Mutating a minibinder against an archaeal ferritin-like protein

The target is a ferritin-like diiron domain-containing protein from Archaea, and the sequence used here may be a single domain of it.

Target sequence: MTNNNIIEKMNLALGWELRAINMYAHYSANVKGIHRLQLSPMFNTEMTESIEHADIVRKGIVQLGGIPVTERNVHQIIHTTNYKDMLNYSLETEAKAAEVYGELLEIIERSDEQDLYDSIEQIYLAELRSIEEIRLLVDD

The starting design is an 85-residue minibinder: NELAEYRKKLKELEKMIDDVAEALPQVDEDERERERENDGSDDESEGARERRRRRRNELQLILRMLQIGKRMIERRIRRAEKREQ

Folding the sequences together gives this model.
């Protein structure tokens, strides 16, 4: 196991966080109707959390001697004004990010990077809370 | 204190696990009920069946990730208990 493997997975996670920032900004602006009152602020909160997570991951990559990606991953952000679609796409995004973080934690656990592990673990647990909150909104 | 906070997080994760675990049989029960009611002539689309399959797979993934999170918190609790003795 090498730092290159950790850096590669961290960049996958960063790519998902950068995509989430753009996606949540987009949905916050586009949600309409009565649901806008609750969902626009929720999407903004998720956007802010993604910015914070991206910063942690980016700094960790630099500390390991890697070069952080500067663009989000290539998975298309689907435009919609349907709030249920927004919630489902948000849930998919959070689940994909969490999956990457879970895999990353397994790799870091085999290394001596305890401070990095603790940082990524906190992100992973935050992703799990977001997933459950969004799932409950989807399962009306 | 720190230990109390970890125990609160564990309780929250256990509730999330219970909620997701309860939702899984509901997906399967809906599928079984639909199979009993259909005689092969119903108009359920392949898209609807695929959406149910994806939802089941998604819930299973979420459950696995929650269980990993539970084990992480349990480790933190054990470490904190050793520090406080």
């Amino acid at each position: 196991m090498t730092n290159n493997n950790i850096i590669e997975k961290m960049n996958l996670a960063l790519g998902w966080e950068l995509r989430a920032i753009n996606m949540y900004a987009h949905y916050s602006a586009n949600v309409k109707g009565i649901h806008r009152l609750q969902l626009s602020p929720m999407f903004n909160t998720e956007m802010t959390e993604s910015i914070e997570h991206a910063d942690i991951v980016r700094k960790g990559i630099v500390q390991l001697g890697g070069i952080p990606v500067t663009e989000r991953n290539v998975h298309q952000i689907i435009h919609t004004t349907n709030y249920k679609d927004m919630l489902n796409y948000s849930l998919e995004t959070e689940a994909k990010a969490a999956e990457v973080y879970g895999e990353l934690l397994e790799i870091i656990e085999r290394s001596d990077e305890q401070d990095l592990y603790d940082s990524i673990e906190q992100i992973y647990l935050a992703e799990l809370r977001s997933i459950e909150e969004i799932r409950l909104l989807v399962d009306d | 204190n720190e230990l109390a906070e970890y125990r609160k997080k564990l309780k929250e994760l256990e509730k999330m696990i219970d909620d997701v675990a309860e939702a899984l049989p509901q997906v399967d029960e809906d599928e079984r009920e639909r199979e009993r009611e259909n005689d092969g002539s119903d108009d359920e689309s392949e898209g609807a069946r695929e959406r149910r399959r994806r939802r089941r797979n998604e819930l299973q993934l979420i459950l696995r990730m929650l269980q990993i999170g539970k084990r992480m918190i349990e480790r933190r609790i054990r470490r904190a208990e050793k520090r406080e003795q």

The site is a mostly helical surface. Its hydrophobic and aromatic residues include Leu91, Leu105, Tyr124, Leu125, Leu128 and Ile131, with the acidic Glu99, Asp118, Glu121, Glu132 and Asp139 and the basic Arg129 and Arg135 among them. The binder meets this surface with two helices. The structures and binding effects described here may be plausible, but all are computed and none is measured. Each design is made from the running best and compared with it.

The first design combines R55I and I68V, both in the binder's second helix, and is predicted to bind more weakly. Arg55 had a salt bridge with the target's Asp139, whereas isoleucine finds no lasting partner. Val68 still rests against the target's Tyr124, with one carbon fewer than before. The lost charge pair is a plausible cause, but the two mutations cannot be separated.

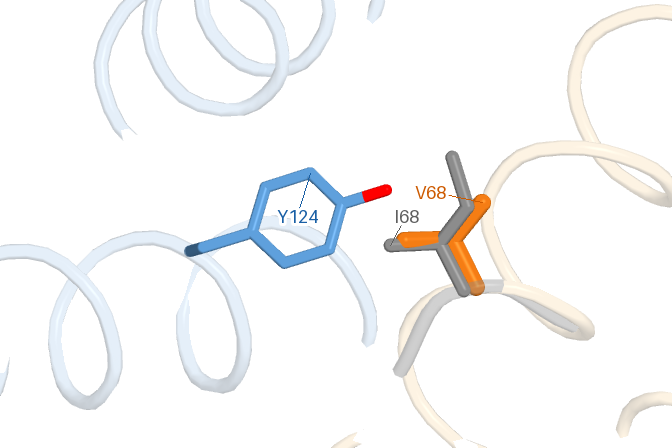
I68V beside the target's Tyr124, with the old side chain in gray, the new one in orange and target residues in blue. The close-ups each come from a single predicted structure, whose polar contacts are dashed; the text follows the consensus of the predictions, so the two can differ.

With V20Y in the first helix and I68A in the second, computed binding goes down sharply. Val20 lay against the target's Arg135, and Ile68 against its Tyr124. The variant cannot be placed on the target with confidence, so its contacts are unknown. Tyrosine may be too bulky for the valine's space, and alanine offers less surface than isoleucine.

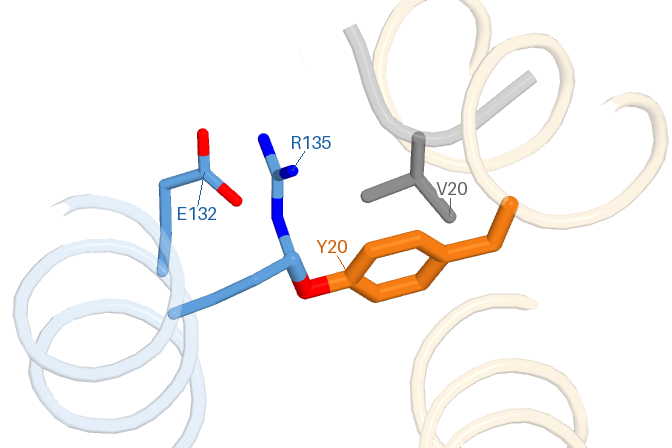
V20Y with the target's Glu132 and Arg135.

M72N and R79Q, both in the second helix, come out far behind in the prediction. Met72 reached across the target's Leu105, Glu121 and Tyr124, while the shorter, polar asparagine only grazes Leu105 and Tyr124. Arg79 merely brushed the target's Gln114, and glutamine holds no contact. Some contacts form elsewhere, but binder Leu61 and Ile68 lose theirs. Position 72 had more to give up, which makes it the likelier cause.

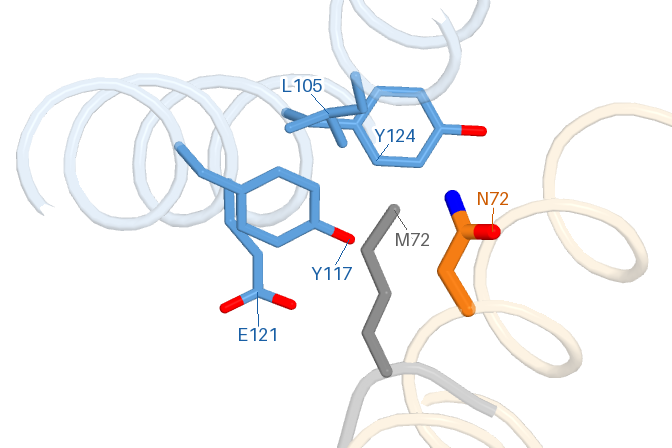
M72N with the target's Leu105, Tyr117, Glu121 and Tyr124.

The neighboring mutations L61M and I62N are predicted to weaken binding greatly. Leu61 sat against the target's Glu99 and Ile62 against its Ile131, and the variant has no reliable placement. An amide facing a hydrocarbon side chain would shed water without gaining hydrogen bonds, so I62N is a reasonable suspect, though L61M may contribute.

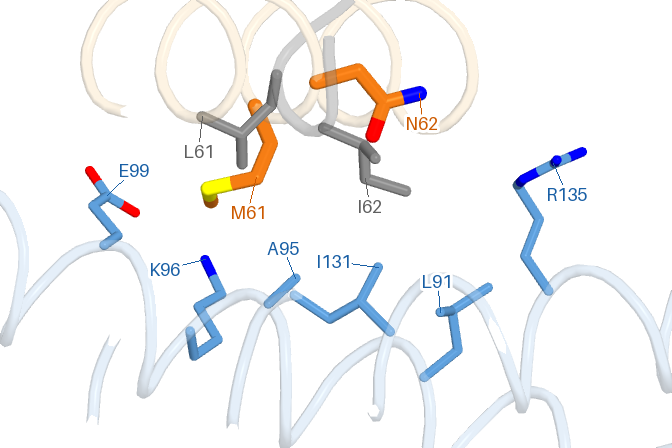
L61M and I62N with the target's Leu91, Ala95, Lys96, Glu99, Ile131 and Arg135.

For A23M with R55E, the predicted effect is strongly negative. In the first helix, Ala23 lightly touched the target's Arg135, and methionine only skims Arg135 and Asp139. Glu55 loses the arginine's salt bridge to Asp139 and gains no other partner. Both designs that replace Arg55 have now fallen behind, which suggests that its positive charge helps here, although each carries a second mutation.

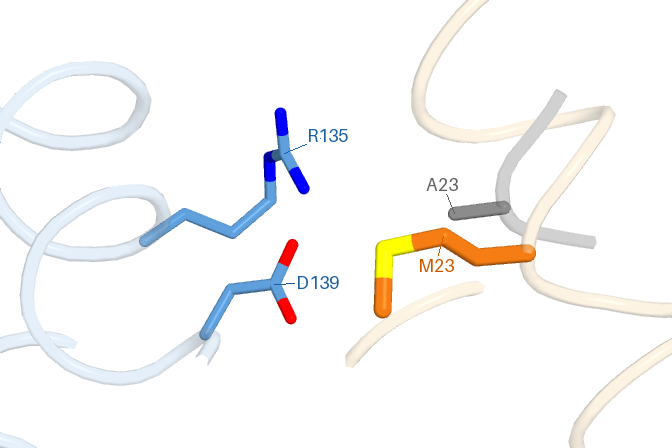
A23M with the target's Arg135 and Asp139.

The next design pairs K9I with R76D and is predicted to bind more tightly. In the first helix, Lys9 stood near the like-charged target Arg129. Isoleucine removes that repulsion and settles against the target's Leu125, while binder Glu12 gains a salt bridge to Arg129. In the second helix, Arg76 gives up salt bridges with the target's Asp118 and Glu121, leaving aspartate close to the negative Glu121. Binder Arg55 also ends up near the positive target Arg135. The chemistry points to K9I as the source of the gain, but neither mutation is tested alone. Both are carried forward in the new running best.

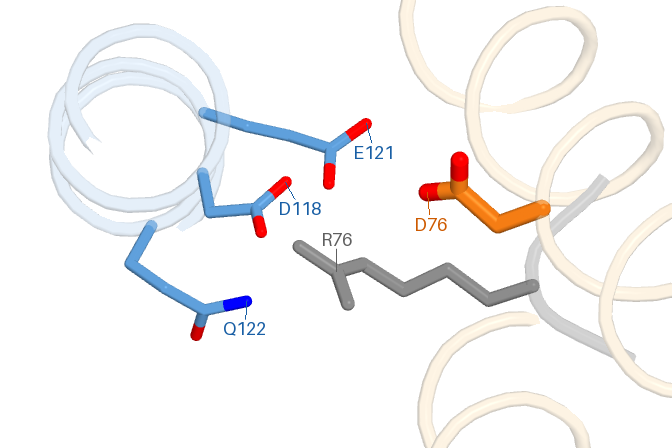
R76D with the target's Asp118, Glu121 and Gln122.

L59R with M72K is predicted to bind much more weakly. Arg59 keeps the leucine's contact with the target's Arg135 and adds a salt bridge to Asp139, though it also sets one positive group beside another. Lys72 still touches the target's Leu105 but loses Tyr124, as asparagine largely did. Binder Glu58 also comes close to the like-charged target Glu92. The new salt bridge apparently cannot offset these changes.

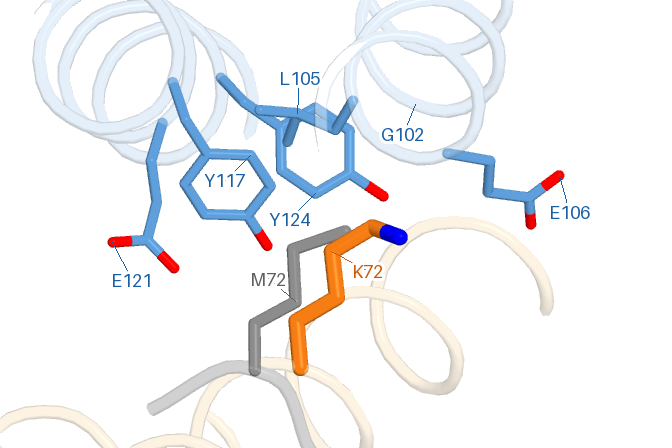
M72K with the target's Gly102, Leu105, Glu106, Tyr117, Glu121 and Tyr124.

Computed binding also goes down steeply with M65N and R75H in the second helix. Met65 lay against the target's Ala95, Ala98 and Glu99, with a backbone hydrogen bond to Tyr124, and Arg75 formed a salt bridge with the target's Glu109. No trustworthy complex emerges for the variant. Asparagine probably suits the small methyl groups of the alanines poorly, and histidine is shorter than arginine and mostly uncharged, so either mutation could be responsible.

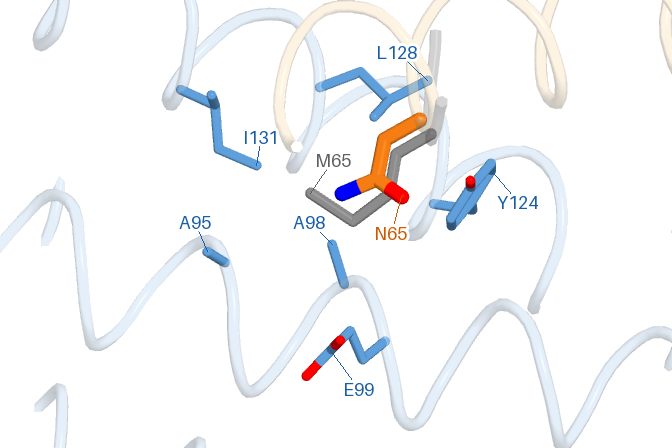
M65N, laid onto the earlier design's pose, with the target's Ala95, Ala98, Glu99, Tyr124, Leu128 and Ile131.

I9W and R75F together come out well behind in the prediction, by a large margin. Ile9 had its contact with the target's Leu125 and Arg75 its salt bridge with Glu109, and again the variant's position on the target is uncertain. Tryptophan may crowd the space that isoleucine fills, and phenylalanine cannot form a salt bridge. This design and the previous one share the loss of Arg75, which hints that its charge matters.

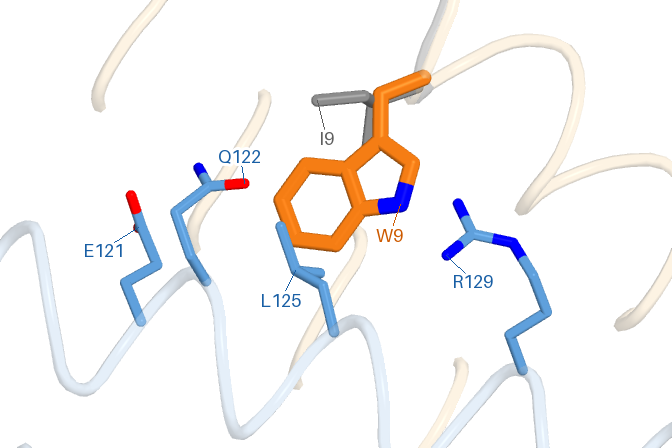
I9W, laid onto the earlier design's pose, with the target's Glu121, Gln122, Leu125 and Arg129.

E12F, alone in the first helix, is predicted to weaken binding severely. Glu12 formed a salt bridge with the target's Arg129. Phenylalanine lies against the same arginine but cannot balance its charge, and binder Met65 loses contact with the target's Ala95. Although aromatic rings can pair well with arginine, this one seems to be served better by a carboxylate.

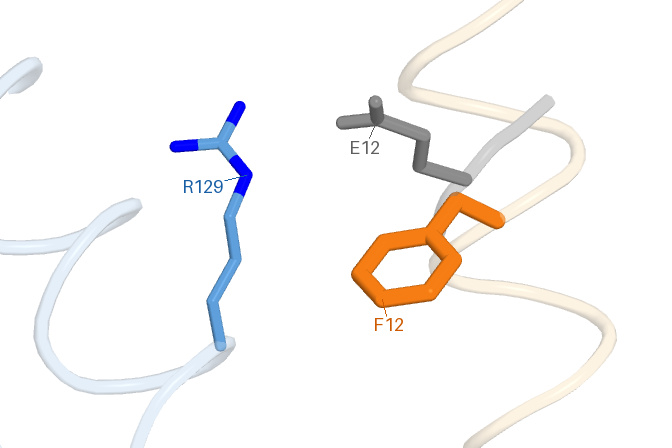
E12F with the target's Arg129.

For E12D with D76E, the predicted effect is large and negative. Both mutations keep their charge and alter only length, yet the variant cannot be confidently positioned. Aspartate at 12 may fall short of the target's Arg129, and glutamate at 76 may push its charge nearer the target's Glu121. Both explanations remain guesses.

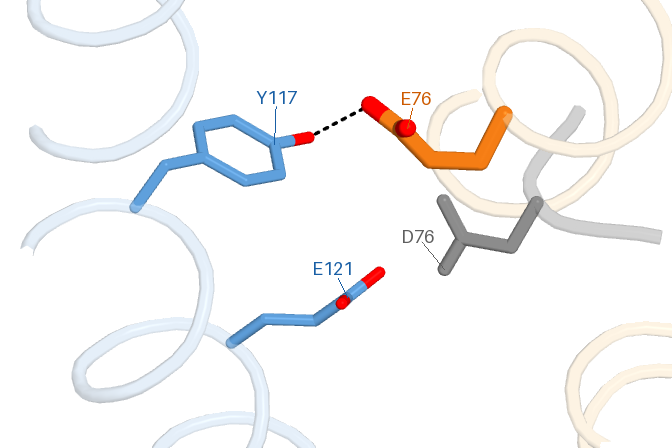
D76E with the target's Tyr117 and Glu121.

With M16D alone, computed binding goes down a long way. Met16, in the first helix, lay against the target's Glu132. Aspartate keeps that contact but brings one negative charge up to another and removes hydrophobic surface, which probably explains the loss. New salt bridges from binder Arg64 and Arg71 to the target's Glu99 and Glu106 do not make up for it.

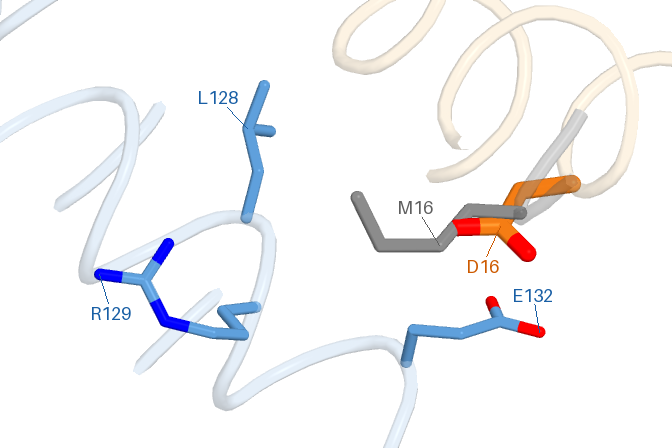
M16D with the target's Leu128, Arg129 and Glu132.

The single mutation M72H is predicted to strengthen binding. In the running best, Met72 touched the target's Leu105 and Tyr124. Histidine keeps Leu105, trades Tyr124 for Glu109 and Tyr117, and forms hydrogen bonds with Glu106 and Tyr117. Beside it, binder Arg71 gains salt bridges to Glu106 and Glu109, and Arg75 lies more closely against Glu109. The flat ring seems to supply both a surface for the leucine and well-placed polar atoms for its neighbors, a combination that asparagine and lysine did not achieve. Leaving Tyr124 is therefore not harmful in itself. This design becomes the running best.

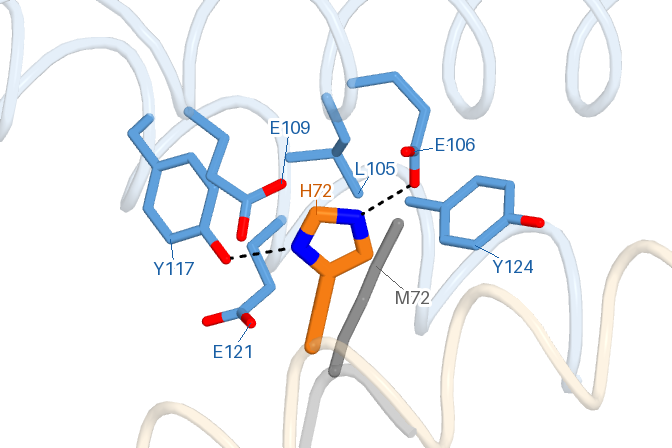
M72H with the target's Leu105, Glu106, Glu109, Tyr117, Glu121 and Tyr124.

M65L leaves computed binding about level. Leucine reproduces the methionine's contacts with the target's Ala95, Ala98 and Glu99, as well as the backbone hydrogen bond to Tyr124, and binder Arg64 gains a salt bridge to Glu99. The position appears to accept either hydrophobic side chain. The running best keeps Met65.

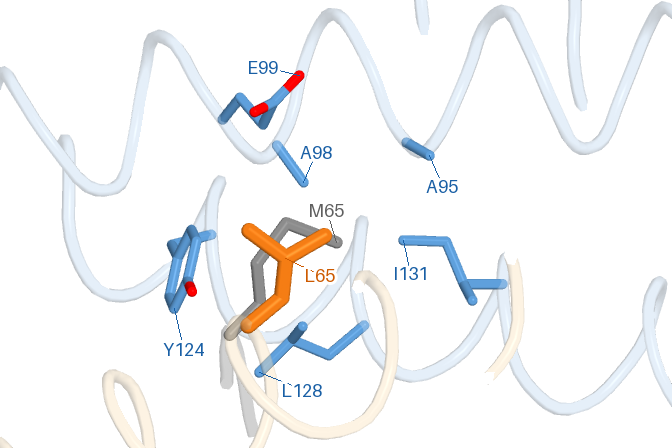
M65L with the target's Ala95, Ala98, Glu99, Tyr124, Leu128 and Ile131.

For D19S, in the first helix, the predicted effect is roughly neutral. Asp19 sat near the like-charged target Glu132, and serine replaces that repulsion with hydrogen bonds to Glu132 and Arg135. The contacts look more favorable and do not explain the lack of a gain. Asp19 stays.

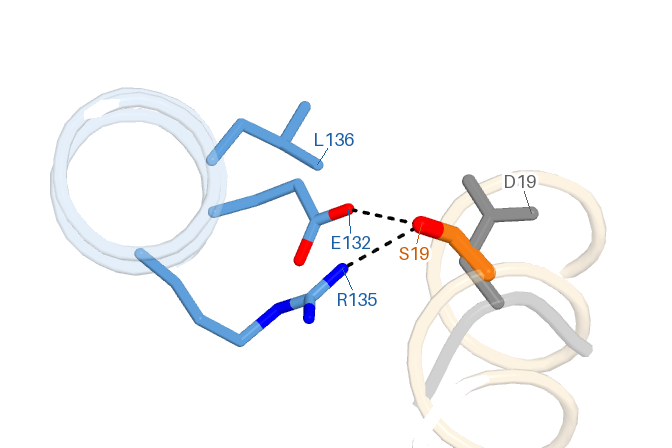
D19S with the target's Glu132, Arg135 and Leu136.

M65L combined with I68A comes out about even in the prediction. Leu65 again keeps the methionine's contacts. Ala68 only brushes the target's Tyr124, against which isoleucine rested, and His72 loses its contact with Glu109. Since M65L alone is also neutral, the larger side chain at 68 seems dispensable here. That points toward V20Y in the earlier design containing I68A, though the background has since changed. Neither mutation is kept.

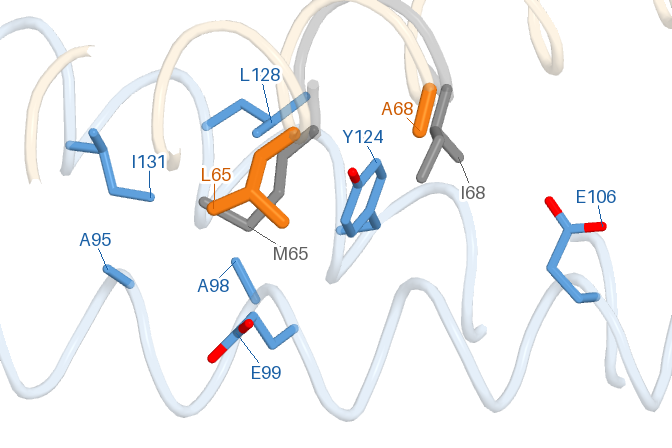
M65L and I68A with the target's Ala95, Ala98, Glu99, Glu106, Tyr124, Leu128 and Ile131.

The best design overall carries K9I, M72H and R76D. It is predicted to bind far more tightly than the starting design, and its interface is modelled with confidence.

Final sequence: NELAEYRKILKELEKMIDDVAEALPQVDEDERERERENDGSDDESEGARERRRRRRNELQLILRMLQIGKRHIERDIRRAEKREQ

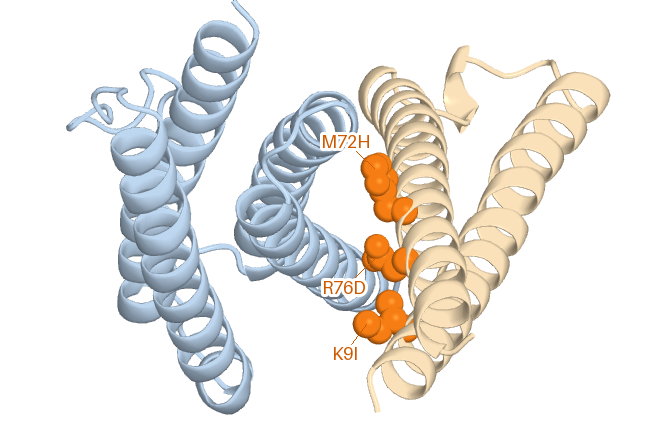
The final complex, with the target in pale blue, the binder in pale orange and the side chains that differ from the start as orange spheres.

The predictions favor a binder that covers this target's hydrophobic residues and pairs with the charges around them. Binder Ile9, Leu13 and Ile73 meet the target's Leu125, while Ile62 meets Ile131 and Leu66 meets Leu128, although positions 13, 66 and 73 are never varied. Position 65 takes methionine or leucine over the target's Ala95 and Ala98, and position 68 tolerates alanine. The clearest preferences, from single mutations, are histidine at 72 between the target's Leu105, Glu106 and Tyr117, glutamate at 12 facing Arg129, and methionine over aspartate at 16 beside Glu132. Arginines at 71 and 75 complement the acidic patch at Glu106 and Glu109.

On the weaker evidence of paired mutations, the predictions disfavor large aromatics at 9 and 20, asparagine at 62, 65 and 72, lysine at 72, and the loss of arginine at 55 or 75. Placing a like charge against the target's Arg129 or Glu132 is generally best avoided, but it is not always costly: Asp19 and Asp76 both remain near target glutamates in the best design.